The target is the DNA-binding domain of a bacterial protein from the 6-O-methylguanine DNA methyltransferase family, best known for repairing alkylated DNA. The binding site combines helical surface with neighbouring loops, and the binder is a helical miniprotein of 82 residues.

Target sequence: MQNEPDIDHRIWQVVALIPEGKVATYGDIAQQAGMPGAARRVGLALKRLPKETTIPWHRIINAQGRISFPKGSASKYTQQERLEAEGVRFKTNGTLEIKRYRAFQ

Starting binder: LTQEQKDEIEFFMVLVKDDAIDNYTHLSEEDALSKLRRDAEELMSEYREKYGYGDEEVEEELQKNFDEIYDDFKKYYRENIQ

Computed backbone of the complex, before any changes:
Amino acid sequence: MQNEPDIDHRIWQVVALIPEGKVATYGDIAQQAGMPGAARRVGLALKRLPKETTIPWHRIINAQGRISFPKGSASKYTQQERLEAEGVRFKTNGTLEIKRYRAFQ
Amino acid sequence: LTQEQKDEIEFFMVLVKDDAIDNYTHLSEEDALSKLRRDAEELMSEYREKYGYGDEEVEEELQKNFDEIYDDFKKYYRENIQ
Repeated sequence: MQNEPDIDHRIWQVVALIPEGKVATYGDIAQQAGMPGAARRVGLALKRLPKETTIPWHRIINAQGRISFPKGSASKYTQQERLEAEGVRFKTNGTLEIKRYRAFQ
Repeated sequence: LTQEQKDEIEFFMVLVKDDAIDNYTHLSEEDALSKLRRDAEELMSEYREKYGYGDEEVEEELQKNFDEIYDDFKKYYRENIQ
């Protein structure tokens, strides 16, 4: 039985592979980490990141092309700002074209 | 419930929908919705244990988020799967 910190570390290593200007869904990360269909587990691992992390959590979006953090939160603003600085464009409805920016596949 | 707790509930309920999009769209709409409900109820049970069984605010927040992801998934399925 693999313990929680080993799983978190595997997820973080996969997230670290997302190139600048690209994105991945939580499901994409789960698949790359060998746990297909475990998007919620990826979300848990990301919430366990220290605040000063260099892991590019901002490059992860949900399956519908949205930032998952609640509107008005600092994390949502930070994520959108970083993605825009990397050349990712958001539509007026707050979504991005996943196919255009997808890191894996 | 604090705003931070509400934000956490919303965040993870949306990821229950992500899992359903990844895992259940090969099923009929009825079966996919049934599995979405099962996964959501599992998460809701965890939050009831964490924040209090029978608490009216907790139940209202859980139901609001469930209704939202259920309706969103239904729209997604009909628009993308058939």

All structures and outcomes here are computed, so a design's standing reflects its predicted interface and no measured affinity.

The binder's first helix makes most of the starting contacts. Phe11, Phe12 and Leu15 cover a target patch that includes Tyr26, Arg40, Gly43 and Lys47, while Lys17, Asp18 and Ile21 meet the target's Asn62–Gln64 loop. Each design is built on, and compared with, the best so far: the incumbent.

The first replacement, Val14Glu, comes out ahead in the prediction and becomes the incumbent. Valine only grazes target Asn62 and Ser68, and glutamate only grazes Asn62, although binder Tyr76 now rests against target Gln64. A polar side chain may suit this polar spot, but the contacts explain little.

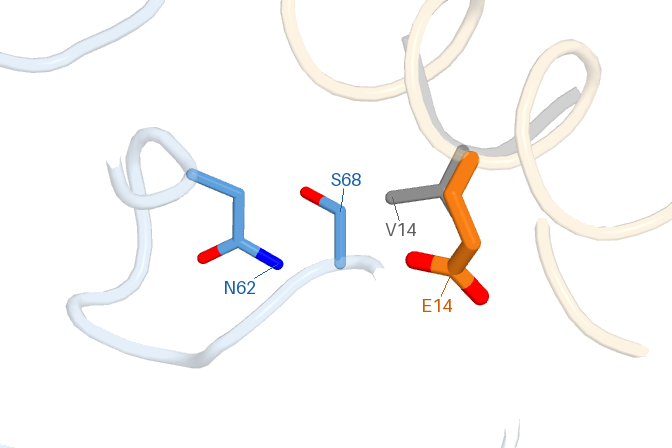
Val14Glu beside target Asn62 and Ser68, with the old side chain gray, the new one orange and target residues blue. Dashes in these pictures mark polar contacts in a single prediction; the text follows the consensus of the predictions, so the two can differ.

With Asp19Asn, predicted binding is sharply reduced. Aspartate lies against target Ala39 and hydrogen-bonds to its backbone, whereas asparagine merely brushes target Gly37. Binder Asn23 also loses its bond to the Gly37 backbone, suggesting that this end of the helix loosens.

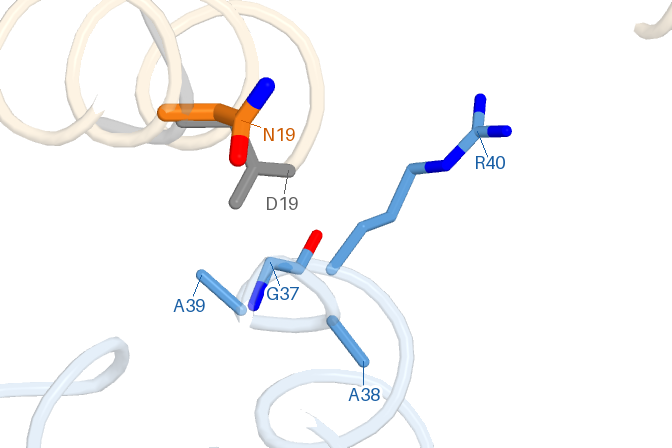
Asp19Asn near target Gly37, Ala38, Ala39 and Arg40.

Phe12Tyr + Asp19Pro + Tyr76Ile falls far behind in the prediction, with no reliable placement on the target. Proline removes the side chain that bonded to target Ala39 and tends to disrupt helices. It is a plausible culprit, though the other replacements also alter contact residues.

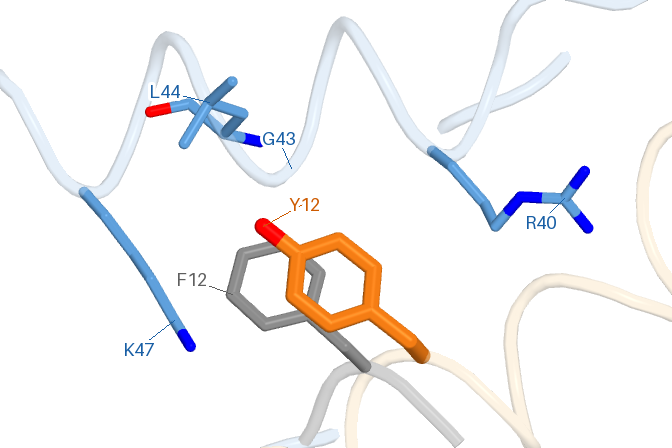
Phe12Tyr with target Arg40, Gly43, Leu44 and Lys47.

For Phe11Trp + Phe12Ile, the modelled interaction gets much weaker. Tryptophan keeps the old ring's partners, reaches target Pro70 and hydrogen-bonds to target Ser68. Isoleucine, however, gives up target Arg40 and Lys47, and binder Lys17 and Asp18 lose their hydrogen bonds to the loop. Local gains may come at the cost of the helix's overall fit.

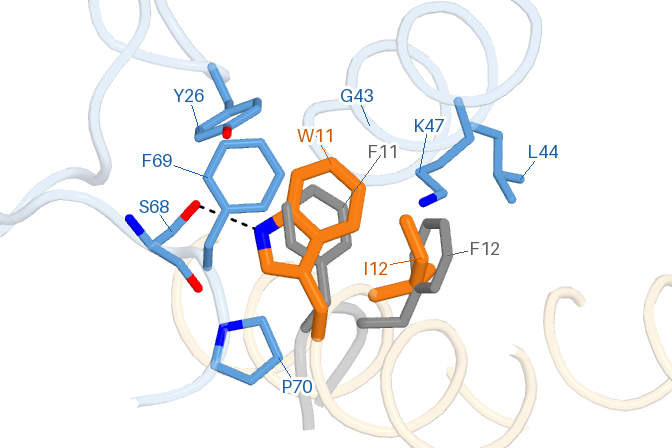
Phe11Trp + Phe12Ile among target Tyr26, Gly43, Leu44, Lys47, Ser68 and Pro70.

Glu14His + Lys17Tyr is inferior by the score. Histidine bonds to target Gln64, while tyrosine trades lysine's bond to that residue for packing against it and Ala63. Binder Phe11 slips off target Lys47, and Ile21 off target Ala63, so the new rings may displace useful contacts.

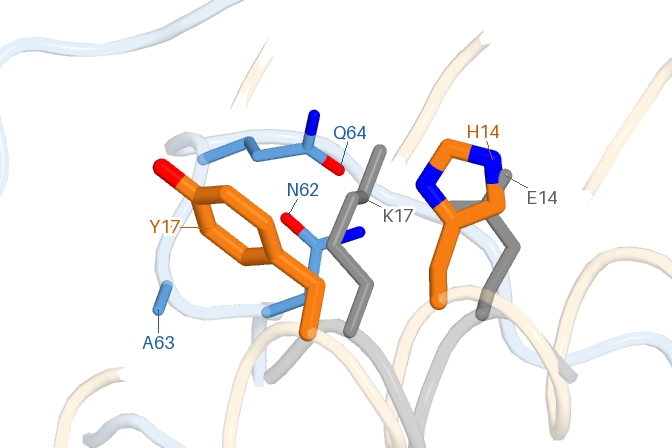
Glu14His + Lys17Tyr beside target Asn62, Ala63 and Gln64.

The predicted effect of Asp18Ser is strongly negative. Serine preserves the bond to the target's Ala63 backbone but loses aspartate's packing on Asn62 and Ala63. Binder Phe11, Leu15 and Asn23 also shed contacts, as though the smaller residue supports the helix less well in this background.

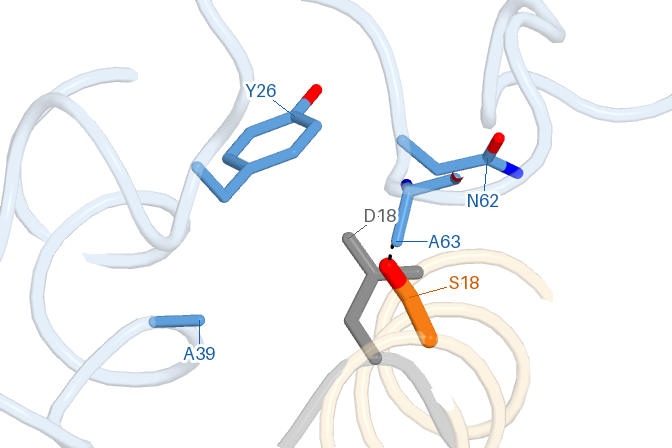
Asp18Ser near target Tyr26, Ala39, Asn62 and Ala63.

Phe12Tyr + Leu15Val + Lys17Asn comes out far behind, and the prediction finds no convincing complex. The design adds a hydroxyl to a packed ring and shortens the side chains that reached target Tyr26, Arg40 and Gln64. Both designs with Tyr12 lose their placement, but neither tests it alone.

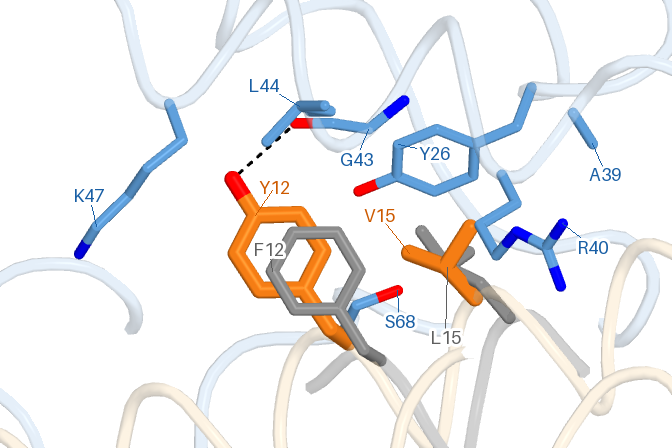
Phe12Tyr + Leu15Val facing target Tyr26, Arg40, Gly43, Leu44 and Lys47.

Phe11Met leaves predicted binding essentially unchanged, and the incumbent stays. Methionine holds target Tyr26 and Lys47 while letting go of Gly43, Ser68 and Phe69, and binder Glu8 gains contact with target Lys47. A flexible hydrophobic side chain can apparently stand in for this ring.

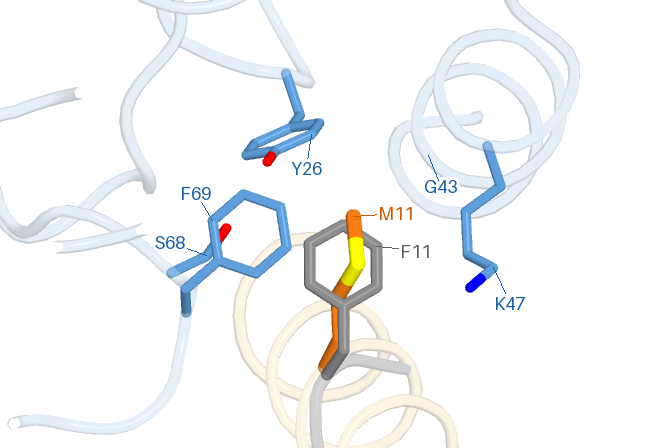
Phe11Met with target Tyr26, Gly43, Lys47, Ser68 and Phe69.

Leu15Met + Ile21Lys + Glu46Gln is greatly inferior by the score and has no dependable bound arrangement. It alters the packing on target Tyr26, puts a charge where isoleucine covered target Ala63 and Gln64, and neutralizes a second-helix glutamate near target Arg40. Their individual effects cannot be separated.

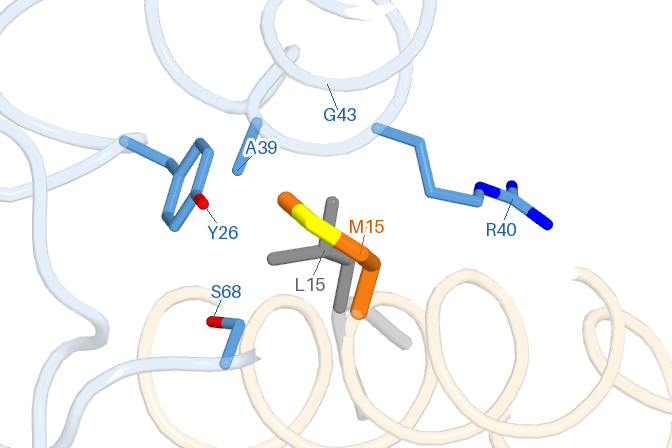
Leu15Met near target Tyr26, Ala39, Arg40, Gly43 and Ser68.

With Glu14Asp + Ile69Asn, predicted binding is improved, and both replacements are carried forward. The shorter aspartate hydrogen-bonds to target Asn62 and Ser68, a likely benefit over glutamate's glancing touch. Binder position 69, in the third helix, makes no lasting target contact in either form, but may act indirectly. Nearby Asp72 now bonds to target Gln64 and forms a salt bridge with target Arg66, which also lies close to the like charge of binder Lys17.

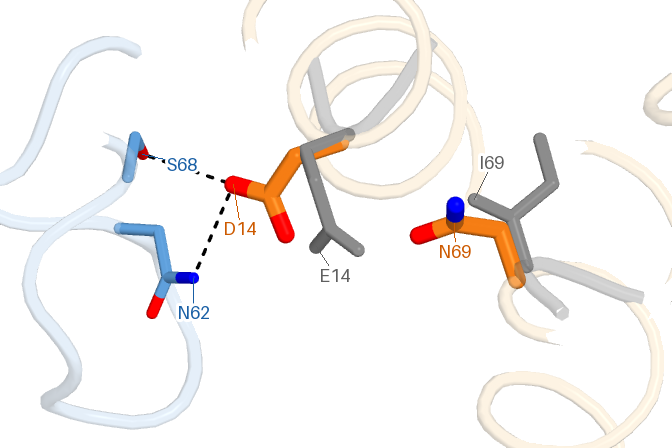
Glu14Asp + Ile69Asn, shown with target Asn62 and Ser68.

Glu10Arg + Leu15Met + Asp22Glu makes the modelled interaction much weaker. Positions 10 and 15 keep their partners, and Glu22 settles against target Gly27, which aspartate only skimmed. The salt bridge from binder Asp72 to target Arg66 disappears, but the contacts offer little else to explain so large a drop.

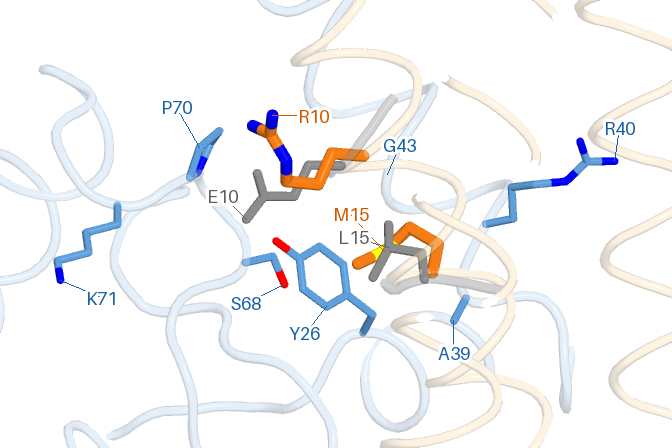
Glu10Arg + Leu15Met near target Tyr26, Arg40, Pro70 and Lys71.

Glu10Asp + Phe11Tyr + Tyr76Leu has a strongly negative predicted effect. Tyr11 adds a hydrogen bond to target Tyr26, but the shorter Asp10 hardly reaches target Pro70. Leu76 still touches target Gln64, while binder Ile21 and Asp72 lose their hold on it. The new bond seems insufficient to offset these losses.

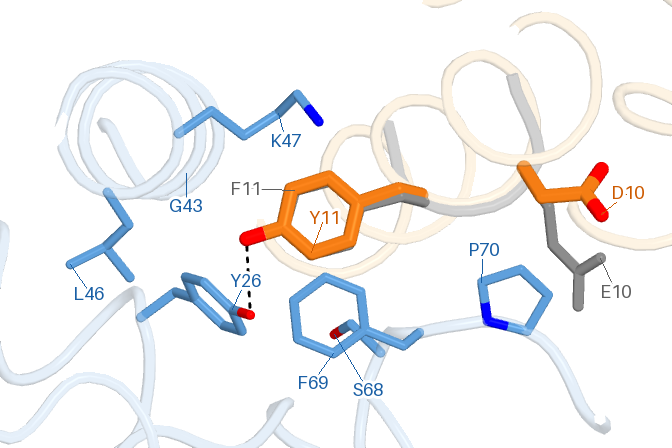
Glu10Asp + Phe11Tyr with target Tyr26, Gly43, Lys47, Phe69 and Pro70.

Predicted binding is greatly reduced by Glu10Asp + Phe12Met + Leu15Gln. Asp10 stays on target Pro70, and Gln15 keeps leucine's partners while bonding to target Ser68. The conspicuous loss is at position 12, where the ring spanned target Arg40, Gly43, Leu44 and Lys47 and methionine just brushes Lys47. That uncovered surface probably contributes.

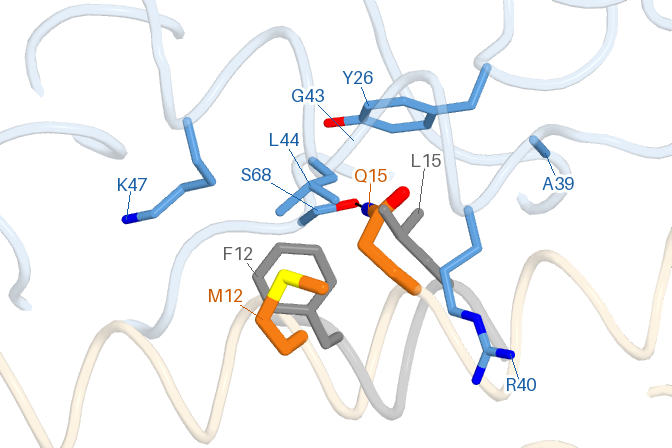
Phe12Met + Leu15Gln facing target Tyr26, Arg40, Gly43, Leu44, Lys47 and Ser68.

Asp18Ser + Asp19Asn + Asp22Glu is superior by the score and becomes the incumbent. Glu22 now hydrogen-bonds to target Thr25 and the Gly27 backbone and forms a salt bridge with target Arg102, despite the nearby negative charge of target Asp28. Ser18 retains the bond to the target's Ala63 backbone, and Asn19 rests on target Ala39 without aspartate's backbone bonds.

Ser18 and Asn19 each fared badly alone, and Glu22 appeared earlier in a losing design. Perhaps removing neighbouring negative charges and bulk lets the longer glutamate settle into place, but the gain belongs to the combination.

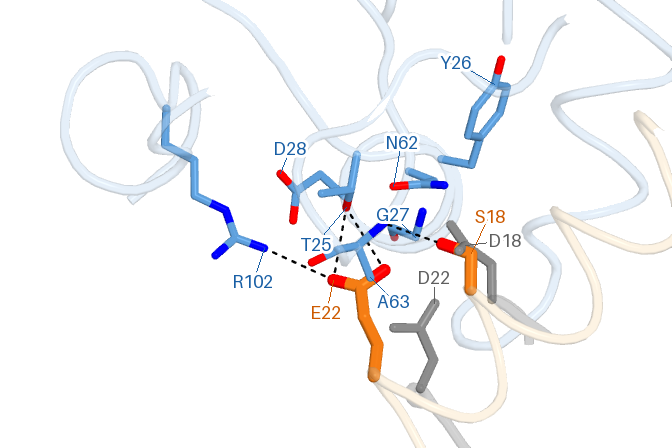
Asp18Ser + Asp22Glu with target Thr25, Gly27, Asp28, Asn62, Ala63 and Arg102.

Glu10Asp + Ser18Val + Glu22Ile lands far behind in the prediction, without a trustworthy docked position. Valine and isoleucine side chains cannot supply the hydrogen bonds of serine and glutamate, or the salt bridge to target Arg102. That seems a likely cause, although shortening the residue at target Pro70 may also matter.

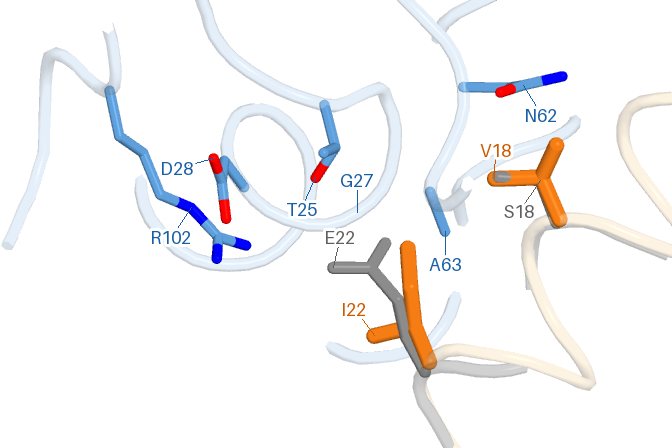
Ser18Val + Glu22Ile laid onto the earlier design's pose, near target Thr25, Gly27, Asn62, Ala63 and Arg102.

With Asp14Val + Asn19Asp, the modelled interaction is far weaker. Valine touches target Ser68 but forfeits the hydrogen bonds to it and Asn62. Asp19 packs against target Gly37 and Ala39, restoring a negative charge near binder Glu22. Either change could outweigh the packing that binder Leu15 and Val16 gain on target Arg40.

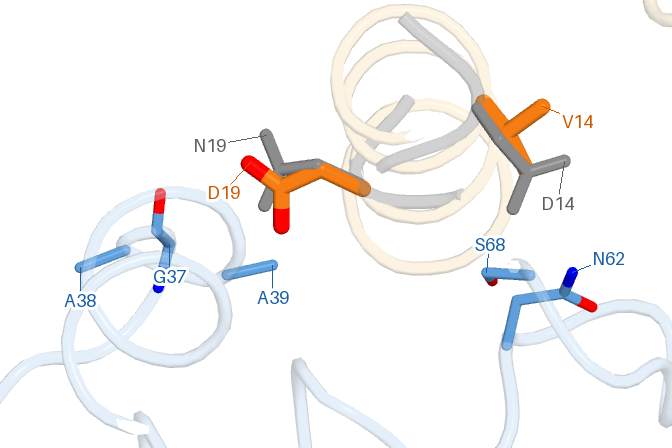
Asp14Val + Asn19Asp near target Gly37, Ala39, Asn62 and Ser68.

Asp14Glu + Ser18Asp + Asn19Asp also has a large negative predicted effect. Asp19 regains its bond to the target's Ala39 backbone and Asp18 its packing on target Ala63. Yet Glu14 bonds to target Asn62 without Ser68, and binder Glu22 loses its bond to the target's Gly27 backbone. Glutamate at 22 appears to depend on its neighbours.

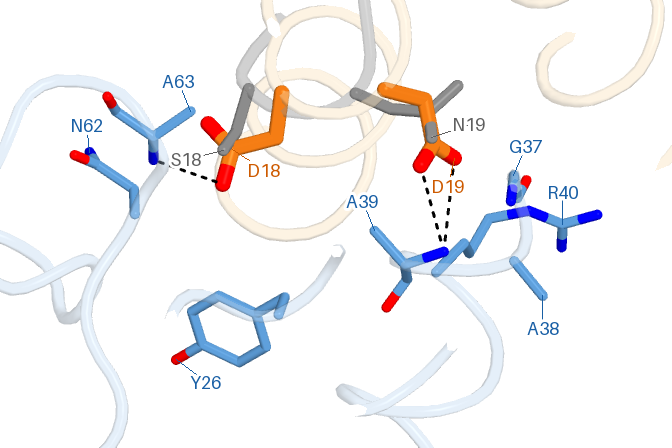
Ser18Asp + Asn19Asp near target Gly37, Ala39, Arg40, Asn62 and Ala63.

The best design overall therefore carries Val14Asp + Asp18Ser + Asp19Asn + Asp22Glu + Ile69Asn. It is far ahead of the start in the prediction, with a confidently modelled interface.

Final binder: LTQEQKDEIEFFMDLVKSNAIENYTHLSEEDALSKLRRDAEELMSEYREKYGYGDEEVEEELQKNFDENYDDFKKYYRENIQ

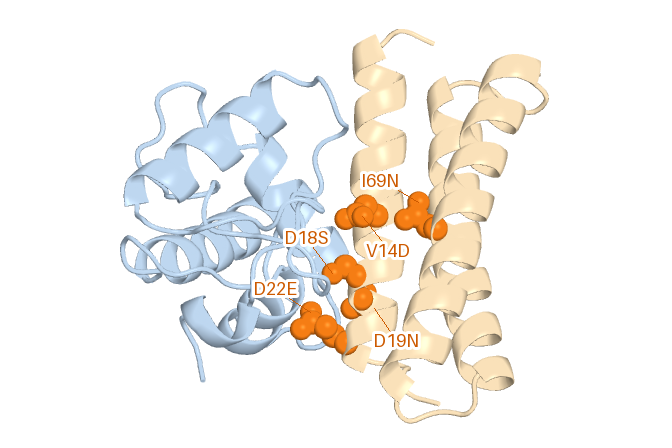
The final complex, with the target pale blue, the binder pale orange and side chains that differ from the start as orange spheres.

For this target, the predictions favor a helix with a hydrophobic patch followed by well-fitted polar residues. Binder position 11 suits phenylalanine or methionine against target Tyr26 and Lys47. Phe12, over target Arg40, Gly43, Leu44 and Lys47, and Leu15, on target Tyr26, are best retained: every design changing either falls far behind, though always with other replacements present.

On the polar side, the predictions favor a short aspartate at binder position 14 to bridge target Asn62 and Ser68, and Ser18, Asn19 and Glu22 as a set, with the glutamate reaching target Thr25, Gly27 and Arg102. Binder Lys17, Ile21 and Asp72 support this arrangement at target Gln64, as does Glu10 at target Pro70. The modelled results argue against proline in the contact helix, hydrophobic replacements for these hydrogen-bonding residues, introducing Ser18 or Asn19 alone, and adding a hydrogen bond at the expense of existing packing.